# Substitutions in a minibinder for an Enterococcus XRE family regulator

The binder covers a helical surface of the target, an XRE family transcriptional regulator from Enterococcus, where exposed hydrophobic side chains lie between charged and polar ones. Every structure and binding effect described here is computed, and none is measured.

Target sequence: MESNLIHSKLKMKGKNVEWLANEMTAYGQPISASTIYKKLKGEVVFKASDIKLISQLLDFNNEEIMTIFFSELVSKKTHISVERIVMNEKKY

Starting binder, 88 residues: NSKKKMSIIEFLMHFFGILEELVVVIFKILKENGKITEKTKKKLKKIYKKKFKKEAKKKGIDYDKNADKIADQVIDKGVEVVEEAYNN

Computed backbone of the complex, before any changes:
Amino acid sequence: MESNLIHSKLKMKGKNVEWLANEMTAYGQPISASTIYKKLKGEVVFKASDIKLISQLLDFNNEEIMTIFFSELVSKKTHISVERIVMNEKKY
Amino acid sequence: NSKKKMSIIEFLMHFFGILEELVVVIFKILKENGKITEKTKKKLKKIYKKKFKKEAKKKGIDYDKNADKIADQVIDKGVEVVEEAYNN
């Protein structure tokens, strides 16, 4: 939901990821387009502050905000579980 | 007495840690039972509203009827998203 929703909103507004990076940086949260692309791929987790600012810039409604928030928590939980398994194996 | 209603974003930020726990609990229930029934969802709402109210009191946050309505919406969405992830 997650990356497709953000891409869809950008397209609807006639904007792109470069625009989003510039706007977030202008609002005091420095970030590159490259980093946003990584977050959209799920390679880097969206921070709570990212979600808040993106929601404001793209005018997400309450349903969309909640969906993004929980999708990131699910990704974080899966990532944390994998890291714990790998770290335990590497201790030996 | 502020007239400003708590927003969804504010709720999510205030109760972030409790919402992380909720996600974990939903995954555990899905692992054990395969689904979240309406009965289980009502139980989760009862349990987690108590947790939200307790945390709000601890932090000095005004937890009113608006916040309680948001809690219903947030828990419903949490179940929906976690179920989708578990089944896919």

The binder's helix 1 runs from target Ala48, Lys52 and Asn62, across Phe69 and Leu73, to Lys76 and Lys77. Its helix 3 lies over target Glu63, Met66 and Phe70. All substitutions are in the binder, and each design is built on the running best, initially the starting sequence.

## Met13Phe + Leu19Arg + Val23Tyr

Is this variant predicted to hold the target more tightly?

No, its predicted grip is far looser, and no reliable pose emerges. The original side chains cover target Ala48, Phe69, Phe70 and Leu73. Two rings and a positive charge may be hard to fit against this nonpolar surface.

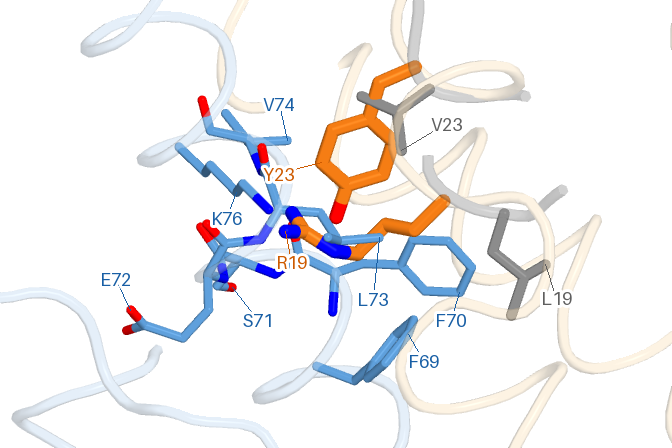
Val23Tyr and Leu19Arg, overlaid on the earlier pose near target Phe69, Phe70 and Leu73, with old side chains gray, new ones orange and target residues blue. Throughout, dashed lines are the polar contacts of just the one model drawn; the discussion ignores those that don't recur across predictions.

## Glu20Gln + Phe27Leu + Val82Ala

Is any binding penalty predicted from these substitutions?

None, and no bonus either, so the running best stays. Binder Gln20 loses glutamate's salt bridge to target Lys76 but keeps Leu73 and reaches Lys77. Binder Leu27 keeps target Lys77 while leaving Val74, which position 82 only grazes before and after. Neither that salt bridge nor the ring at 27 seems essential.

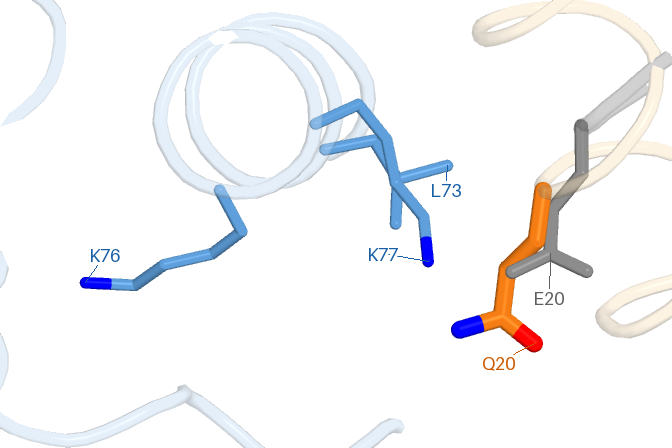
Glu20Gln beside target Leu73, Lys76 and Lys77.

## Ile8Thr + Val74Phe + Lys77Asn

Is this design expected to improve on the running best?

No, it is a large step backward, and its placement is uncertain. Binder Ile8 originally meets target Asn62 and Met66, and binder Val74 meets target Phe70. Binder Lys77 pairs with target Glu63 while lying across Met66 and Phe70. Short, neutral asparagine probably cannot fill both roles, though the other substitutions may share the blame.

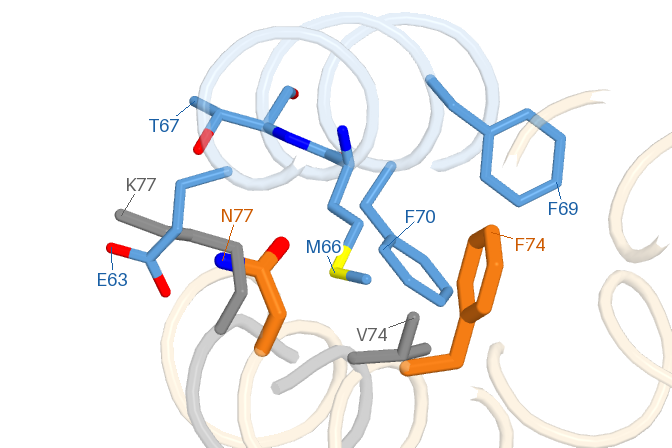
Lys77Asn and Val74Phe near target Glu63, Met66 and Phe70.

## Leu12Met + Val23Leu + Lys77Asp

Do these substitutions raise, lower or preserve predicted affinity?

They lower it sharply, leaving no dependable pose. The hydrophobic swaps reshape side chains that cover target Phe69, Phe70 and Leu73. The aspartate replaces target Glu63's positive partner with a like charge, so repulsion is a plausible contributor.

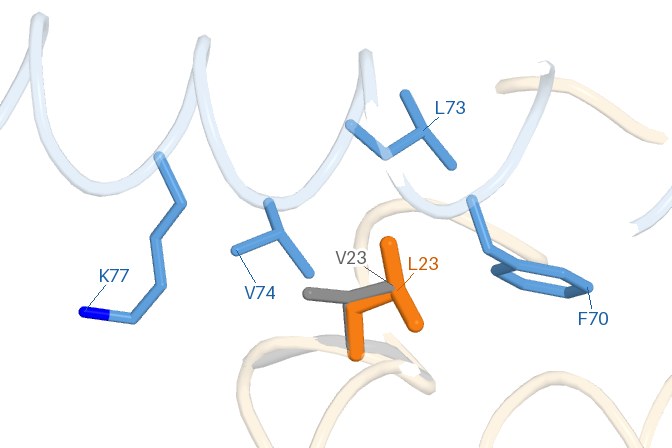
Val23Leu, overlaid on the earlier pose near target Phe70, Leu73, Val74 and Lys77.

## Leu12Met + Val23Trp + Val24Tyr

Does this variant grip more firmly in the model?

No, its modelled grip loosens, and its pose is unresolved. Binder Leu12 ordinarily touches target Phe69, while the two valines sit against target Phe70, Leu73 and Lys77. Large rings may crowd this stretch, although methionine's effect cannot be separated from theirs.

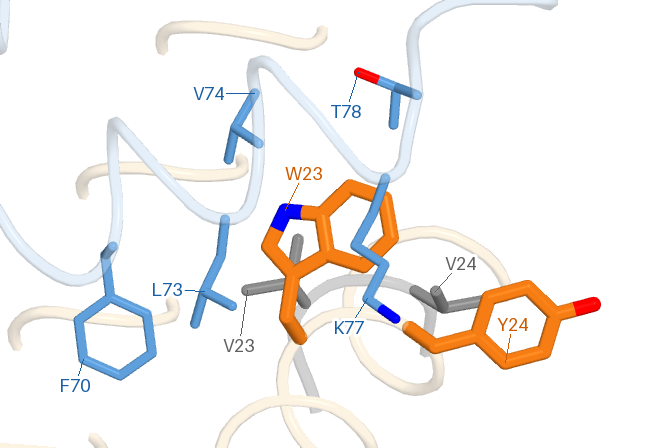
Val23Trp and Val24Tyr near target Phe70, Leu73 and Lys77.

## Phe16Glu + Val24Asp + Phe27Leu

Is there a computed binding cost to these substitutions?

None; they bring a bonus, and this design becomes the running best. Binder Glu16 gives up phenylalanine's contact with target Leu73, keeps Phe69 and hydrogen-bonds to the backbone of Ala48. Binder Asp24 adds a salt bridge to target Lys77, which valine merely touched, and binder Leu27 trades target Val74 for Thr78.

Acids plausibly suit these lysine-rich margins. Since Phe27Leu also appears in a neutral design, they are the likelier source of the gain, though neither is tested alone.

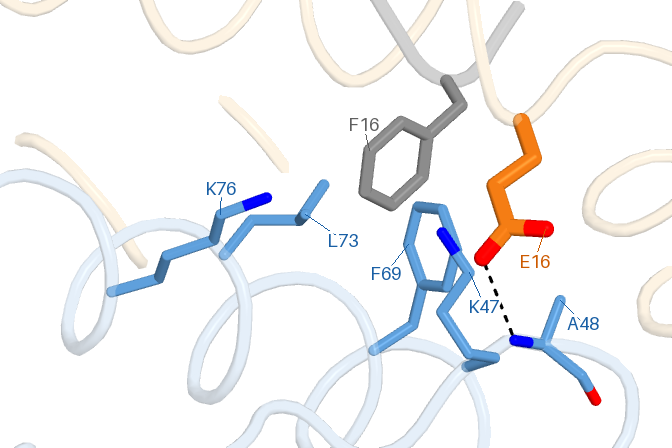
Phe16Glu near target Ala48, Phe69 and Leu73.

## Leu19Asp + Leu27Lys + Ala85Gly

Do the predictions put this design ahead of the running best?

No, far behind. The binder shifts, and its Asp19 only brushes target Val74, whereas leucine rested on Phe69. Binder Lys27 loses target Lys77 and Thr78, and binder Gly85 loses target Val74. Binder residues 12 and 16 also leave target Phe69, suggesting that a charge at 19 may help unseat the helix from that ring.

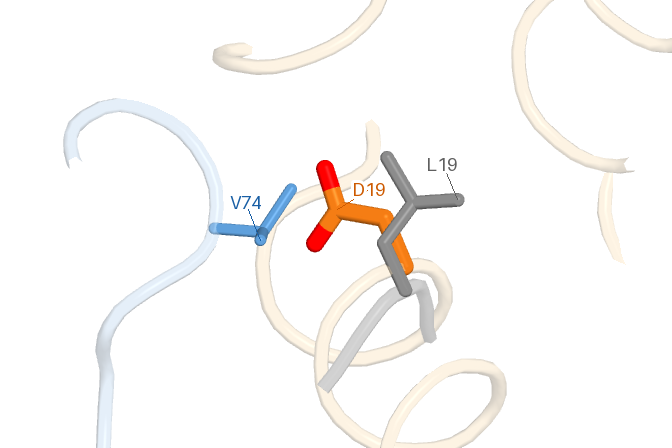
Leu19Asp near target Val74, with the old binder overlaid on the new pose.

## Ile9Phe + Leu12Gln + Ala85Lys

Is this combination predicted to enhance affinity, reduce it or leave it alone?

It reduces it. Binder Phe9 keeps target Ile51, Lys52 and Ile65 and adds Ser55. Binder Gln12 and Lys85 still touch target Phe69 and Val74, respectively. However, binder Met13 loses target Ala48, Ser49 and Lys52. That loss, or a polar amide against the aromatic ring, may outweigh the added contact.

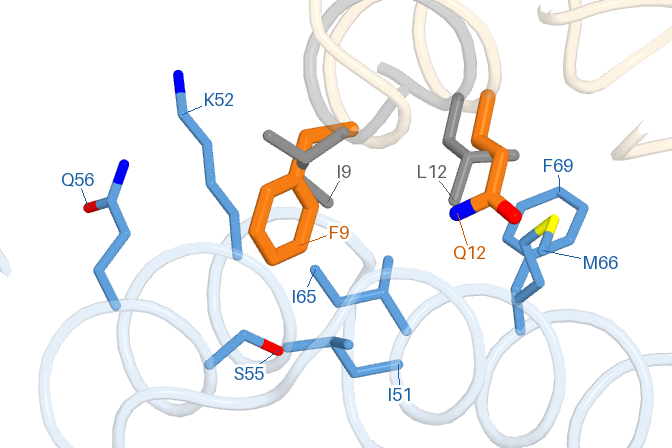
Ile9Phe and Leu12Gln near target Ile51, Lys52, Ser55, Ile65 and Phe69.

## Ser2Asn + Ile8His + Ile9Met

Is a tighter hold predicted for this variant?

Yes, and it becomes the running best. Binder His8 keeps isoleucine's contacts with target Asn62 and Met66 and adds a hydrogen bond to Asn62. Binder Met9 retains target Ile51 and Lys52 but releases Ile65. Position 2, in a loop, has no lasting target contact either way.

Nearby, binder Leu12 gains target Ile65 and Met66, and binder Leu19 gains target Phe70, although binder Glu16 loses its backbone hydrogen bond. The polar ring at 8 and flexible chain at 9 may together let helix 1 settle more snugly.

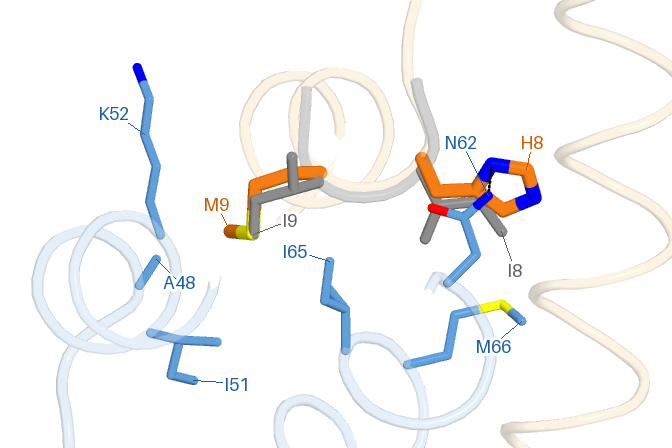
Ile9Met and Ile8His near target Ile51, Lys52, Asn62, Ile65 and Met66.

## Glu16Met + Leu19Thr + Asp24Leu

Do these substitutions carry a predicted binding penalty?

Yes, a heavy one, and the binder cannot be placed with confidence. Leucine at 24 cannot form aspartate's salt bridge with target Lys77, and threonine at 19 offers less hydrophobic surface for target Phe69 and Phe70. Methionine removes the acid beside target Phe69. Any of these could contribute.

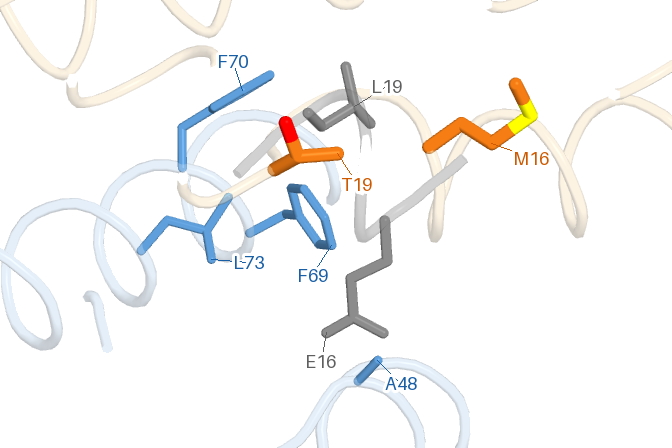
Glu16Met and Leu19Thr, overlaid on the earlier pose near target Ala48, Phe69, Phe70 and Leu73.

## Leu12Phe + Gln73Arg + Lys77Arg

Is this an improvement on the running best in the model?

No, it is a major setback. Binder Arg73 stays on target Met66 and takes over the Glu63 salt bridge from position 77, whose arginine hydrogen-bonds to target Thr67. Binder Phe12 exchanges target Ile65 for Phe70, while binder Leu19 loses that ring. The bulkier side chains may disturb a close fit without a net gain in charge pairing.

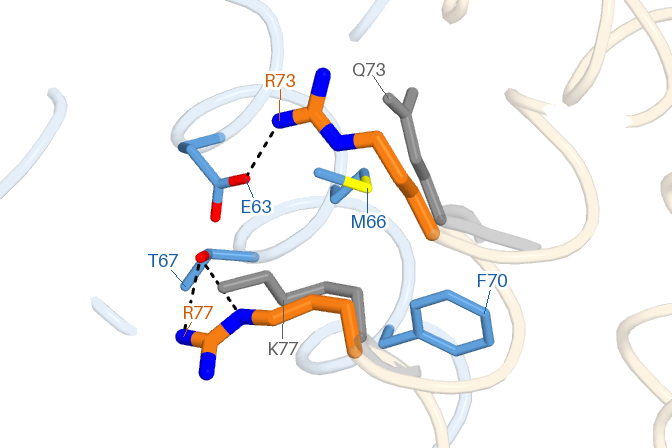
Lys77Arg and Gln73Arg near target Glu63, Met66 and Thr67.

## Glu20Asp + Gln73Phe + Val74Tyr

Is the computed effect on affinity favorable, unfavorable or neutral?

Unfavorable. The shorter acid at 20 switches its salt bridge from target Lys76 to Lys77. The new rings keep their predecessors' partners, target Met66 and Phe70. Meanwhile, binder His8 loses its hydrogen bond and binder Leu12 leaves target Ile65 and Met66, so bulk on helix 3 may be displacing helix 1.

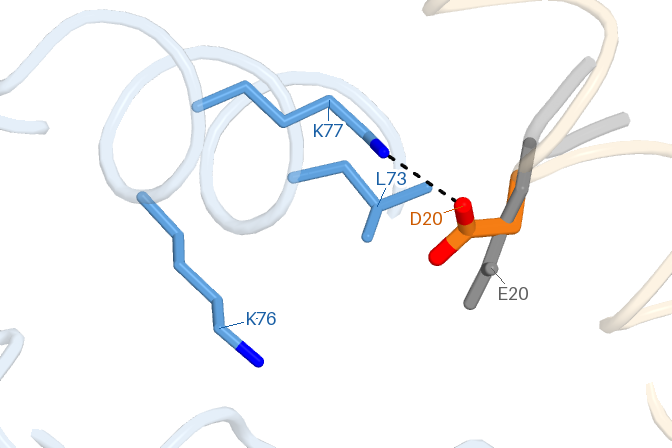
Glu20Asp beside target Leu73, Lys76 and Lys77.

## Leu12Val + Glu20Lys + Glu84Ser

Is this variant expected to cling more closely to the target?

No, its expected hold is much weaker. Binder Val12 keeps target Phe69 but falls short of Ile65 and Met66. Binder Lys20 keeps only target Leu73, losing Lys76 and Lys77, which probably repel it. Position 84 stays clear of the target.

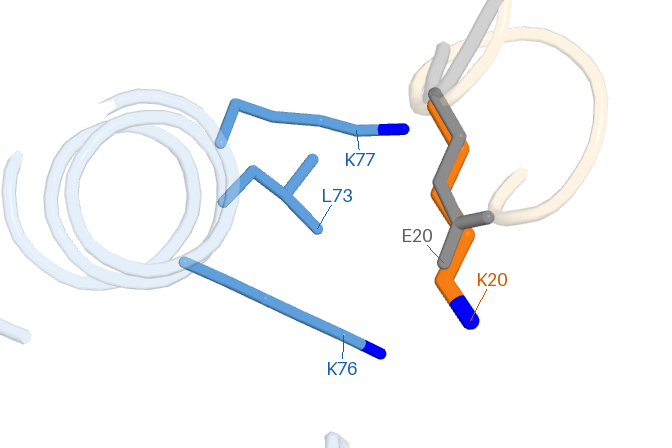
Glu20Lys near target Leu73, Lys76 and Lys77.

## Leu12Val + Leu19Ile + Glu84Asp

Does predicted binding suffer from these substitutions?

Yes, severely. Binder Val12 again loses target Ile65 and Met66, while binder Ile19 preserves target Phe69 and Phe70, and position 84 remains out of contact. With the acid at 20 intact this time, the shortened side chain at 12 is the leading suspect, though it is not isolated.

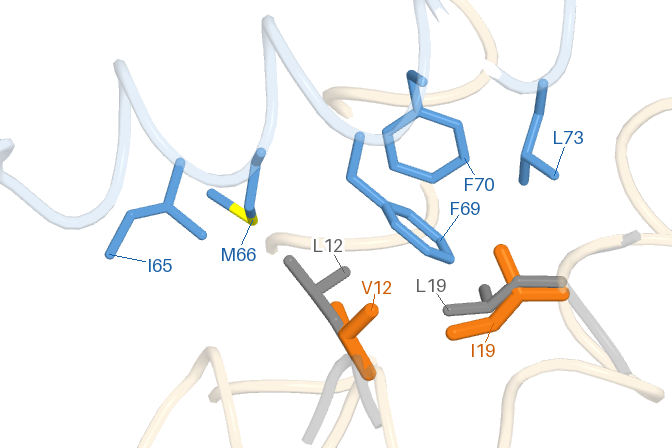
Leu19Ile and Leu12Val near target Ile65, Met66, Phe69 and Phe70.

## Asp24Asn + Val74Thr + Glu84Asn

Is this design predicted to surpass the running best?

No, it is a step back. Binder Asn24 still touches target Lys77 but cannot form the salt bridge. Binder Thr74 keeps target Phe70 and loses Met66, while position 84 has no steady partner. The shapes at 24 and 74 hardly change, suggesting that charge and hydrophobicity matter here.

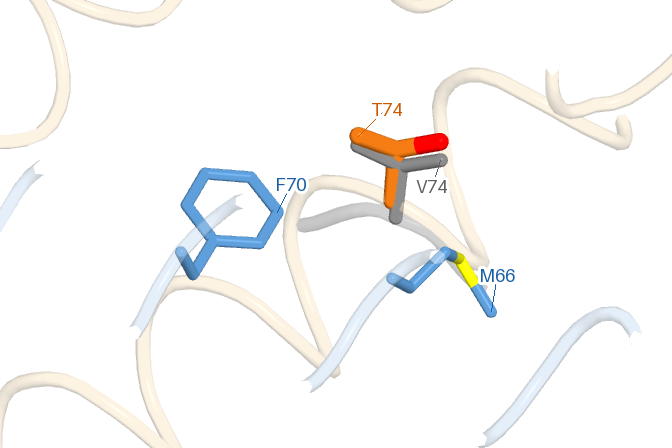
Val74Thr beside target Met66 and Phe70.

## Leu12Ala + Met13Leu + Ala85Ile

Does modelled affinity rise, fall or hold steady with this set?

It falls steeply. Binder Ala12 retains only target Phe69, and binder Leu13 moves from target Lys52 to Ala48. Binder Ile85 rests against target Ser71 and Val74, improving on alanine's glancing contact. That peripheral gain apparently cannot make up for thinner coverage of target Ile65 and Met66.

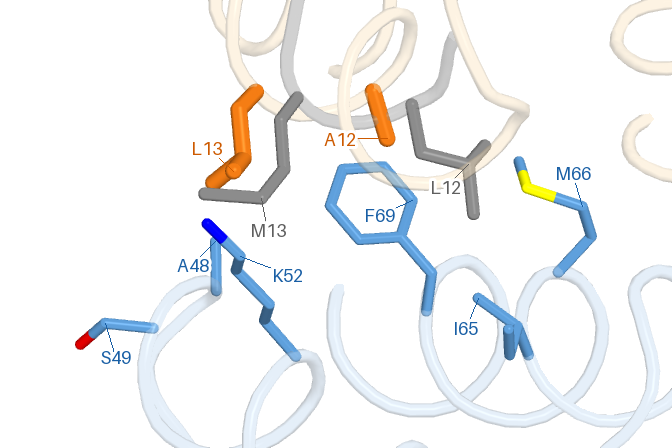
Leu12Ala and Met13Leu near target Ala48, Lys52, Ile65, Met66 and Phe69.

## Leu12Tyr + Met13Ile + Glu84Leu

Does the computed hold on the target tighten with this variant?

No, it slackens greatly. Binder Tyr12 keeps all of leucine's partners and adds target Phe70, but binder Leu19 loses that ring, as it does with phenylalanine at 12. Binder Ile13 only skims target Ala48 and Lys52, and binder Leu84 only skims target Asn88. A ring at 12 may compete with neighboring side chains for space.

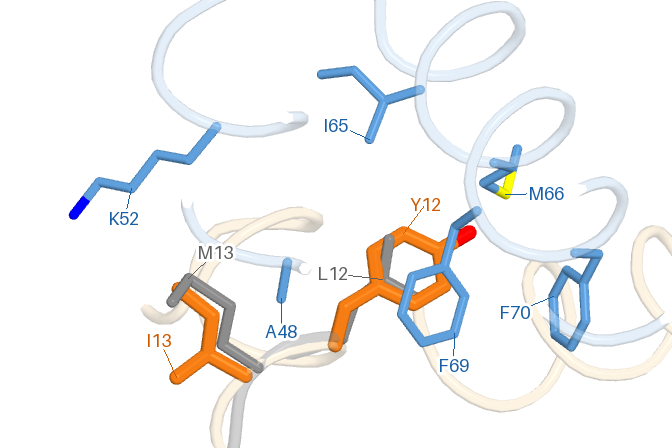
Leu12Tyr and Met13Ile near target Lys52, Ile65, Met66, Phe69 and Phe70.

## Glu20Met + Val23Glu + Val74Leu

Is a binding penalty expected from these substitutions?

Yes, a large one. Binder Met20 loses target Lys76 and Lys77, though binder Glu23 forms a salt bridge to target Lys77 and a hydrogen bond to the target's Val74 backbone. Binder Leu74 keeps target Met66 and Phe70, but binder Leu12 loses target Ile65 and Met66. The new bonds may not repay the cost of confining a charge beside target Phe70 and Leu73.

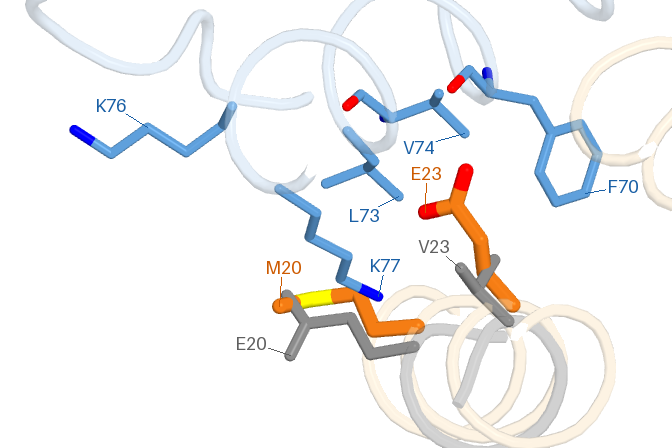
Val23Glu and Glu20Met near target Phe70, Leu73, Val74, Lys76 and Lys77.

## Glu20Met + Gln73Asn + Val81Phe

Does the model favor this design over the running best?

No, it fares far worse. Binder Met20 touches target Lys76 without a salt bridge, and binder Asn73 nearly loses target Met66. Binder Phe81 gives up target Thr67 while reaching Met1, Glu2 and Val74. Binder Leu12 and Leu19 lose target Ile65 and Phe70, respectively, so the wider reach may come at the expense of central packing.

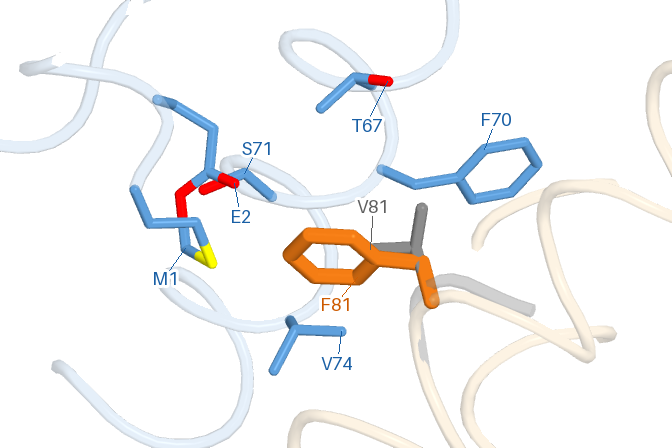
Val81Phe near target Met1, Glu2, Thr67, Phe70, Ser71 and Val74.

## The overall best design

The best design carries Ser2Asn + Ile8His + Ile9Met + Phe16Glu + Val24Asp + Phe27Leu. Its predicted binding is far better than the starting binder's, and its interface is modelled with confidence.

Final sequence: NNKKKMSHMEFLMHFEGILEELVDVILKILKENGKITEKTKKKLKKIYKKKFKKEAKKKGIDYDKNADKIADQVIDKGVEVVEEAYNN

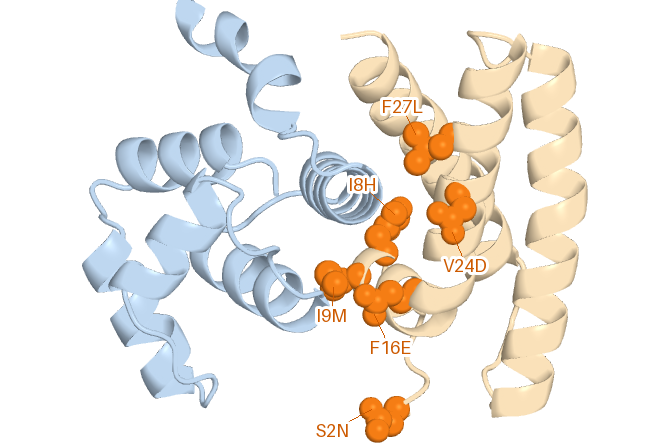
The final complex, with the target pale blue, the binder pale orange and side chains that differ from the start as orange spheres.

## What this target wants from a binder

The predictions favor modestly sized hydrophobic side chains over target Ile65, Met66, Phe69, Phe70 and Leu73. Binder Leu12 and Leu19 and the valines at 23, 74 and 81 carry this center. Every design that replaces one of them fares worse, although always with other substitutions present.

Around the center, the predictions favor matching polar partners. Binder His8 hydrogen-bonds to target Asn62, and binder Lys77 pairs with target Glu63. Binder Asp24 and Glu20 pair with target Lys77 and Lys76, though glutamine at 20 appears tolerable. Flexible methionines at 9 and 13 cover target Ile51 and Lys52, while Glu16, Leu27 and Gln73 complete the binder's rim.

The predictions disfavor shrinking position 12, adding rings or charges at the central positions, and placing like charges opposite target Glu63 or the target's lysines. Extra contacts at the edge appear to be worth little when the central fit is disturbed.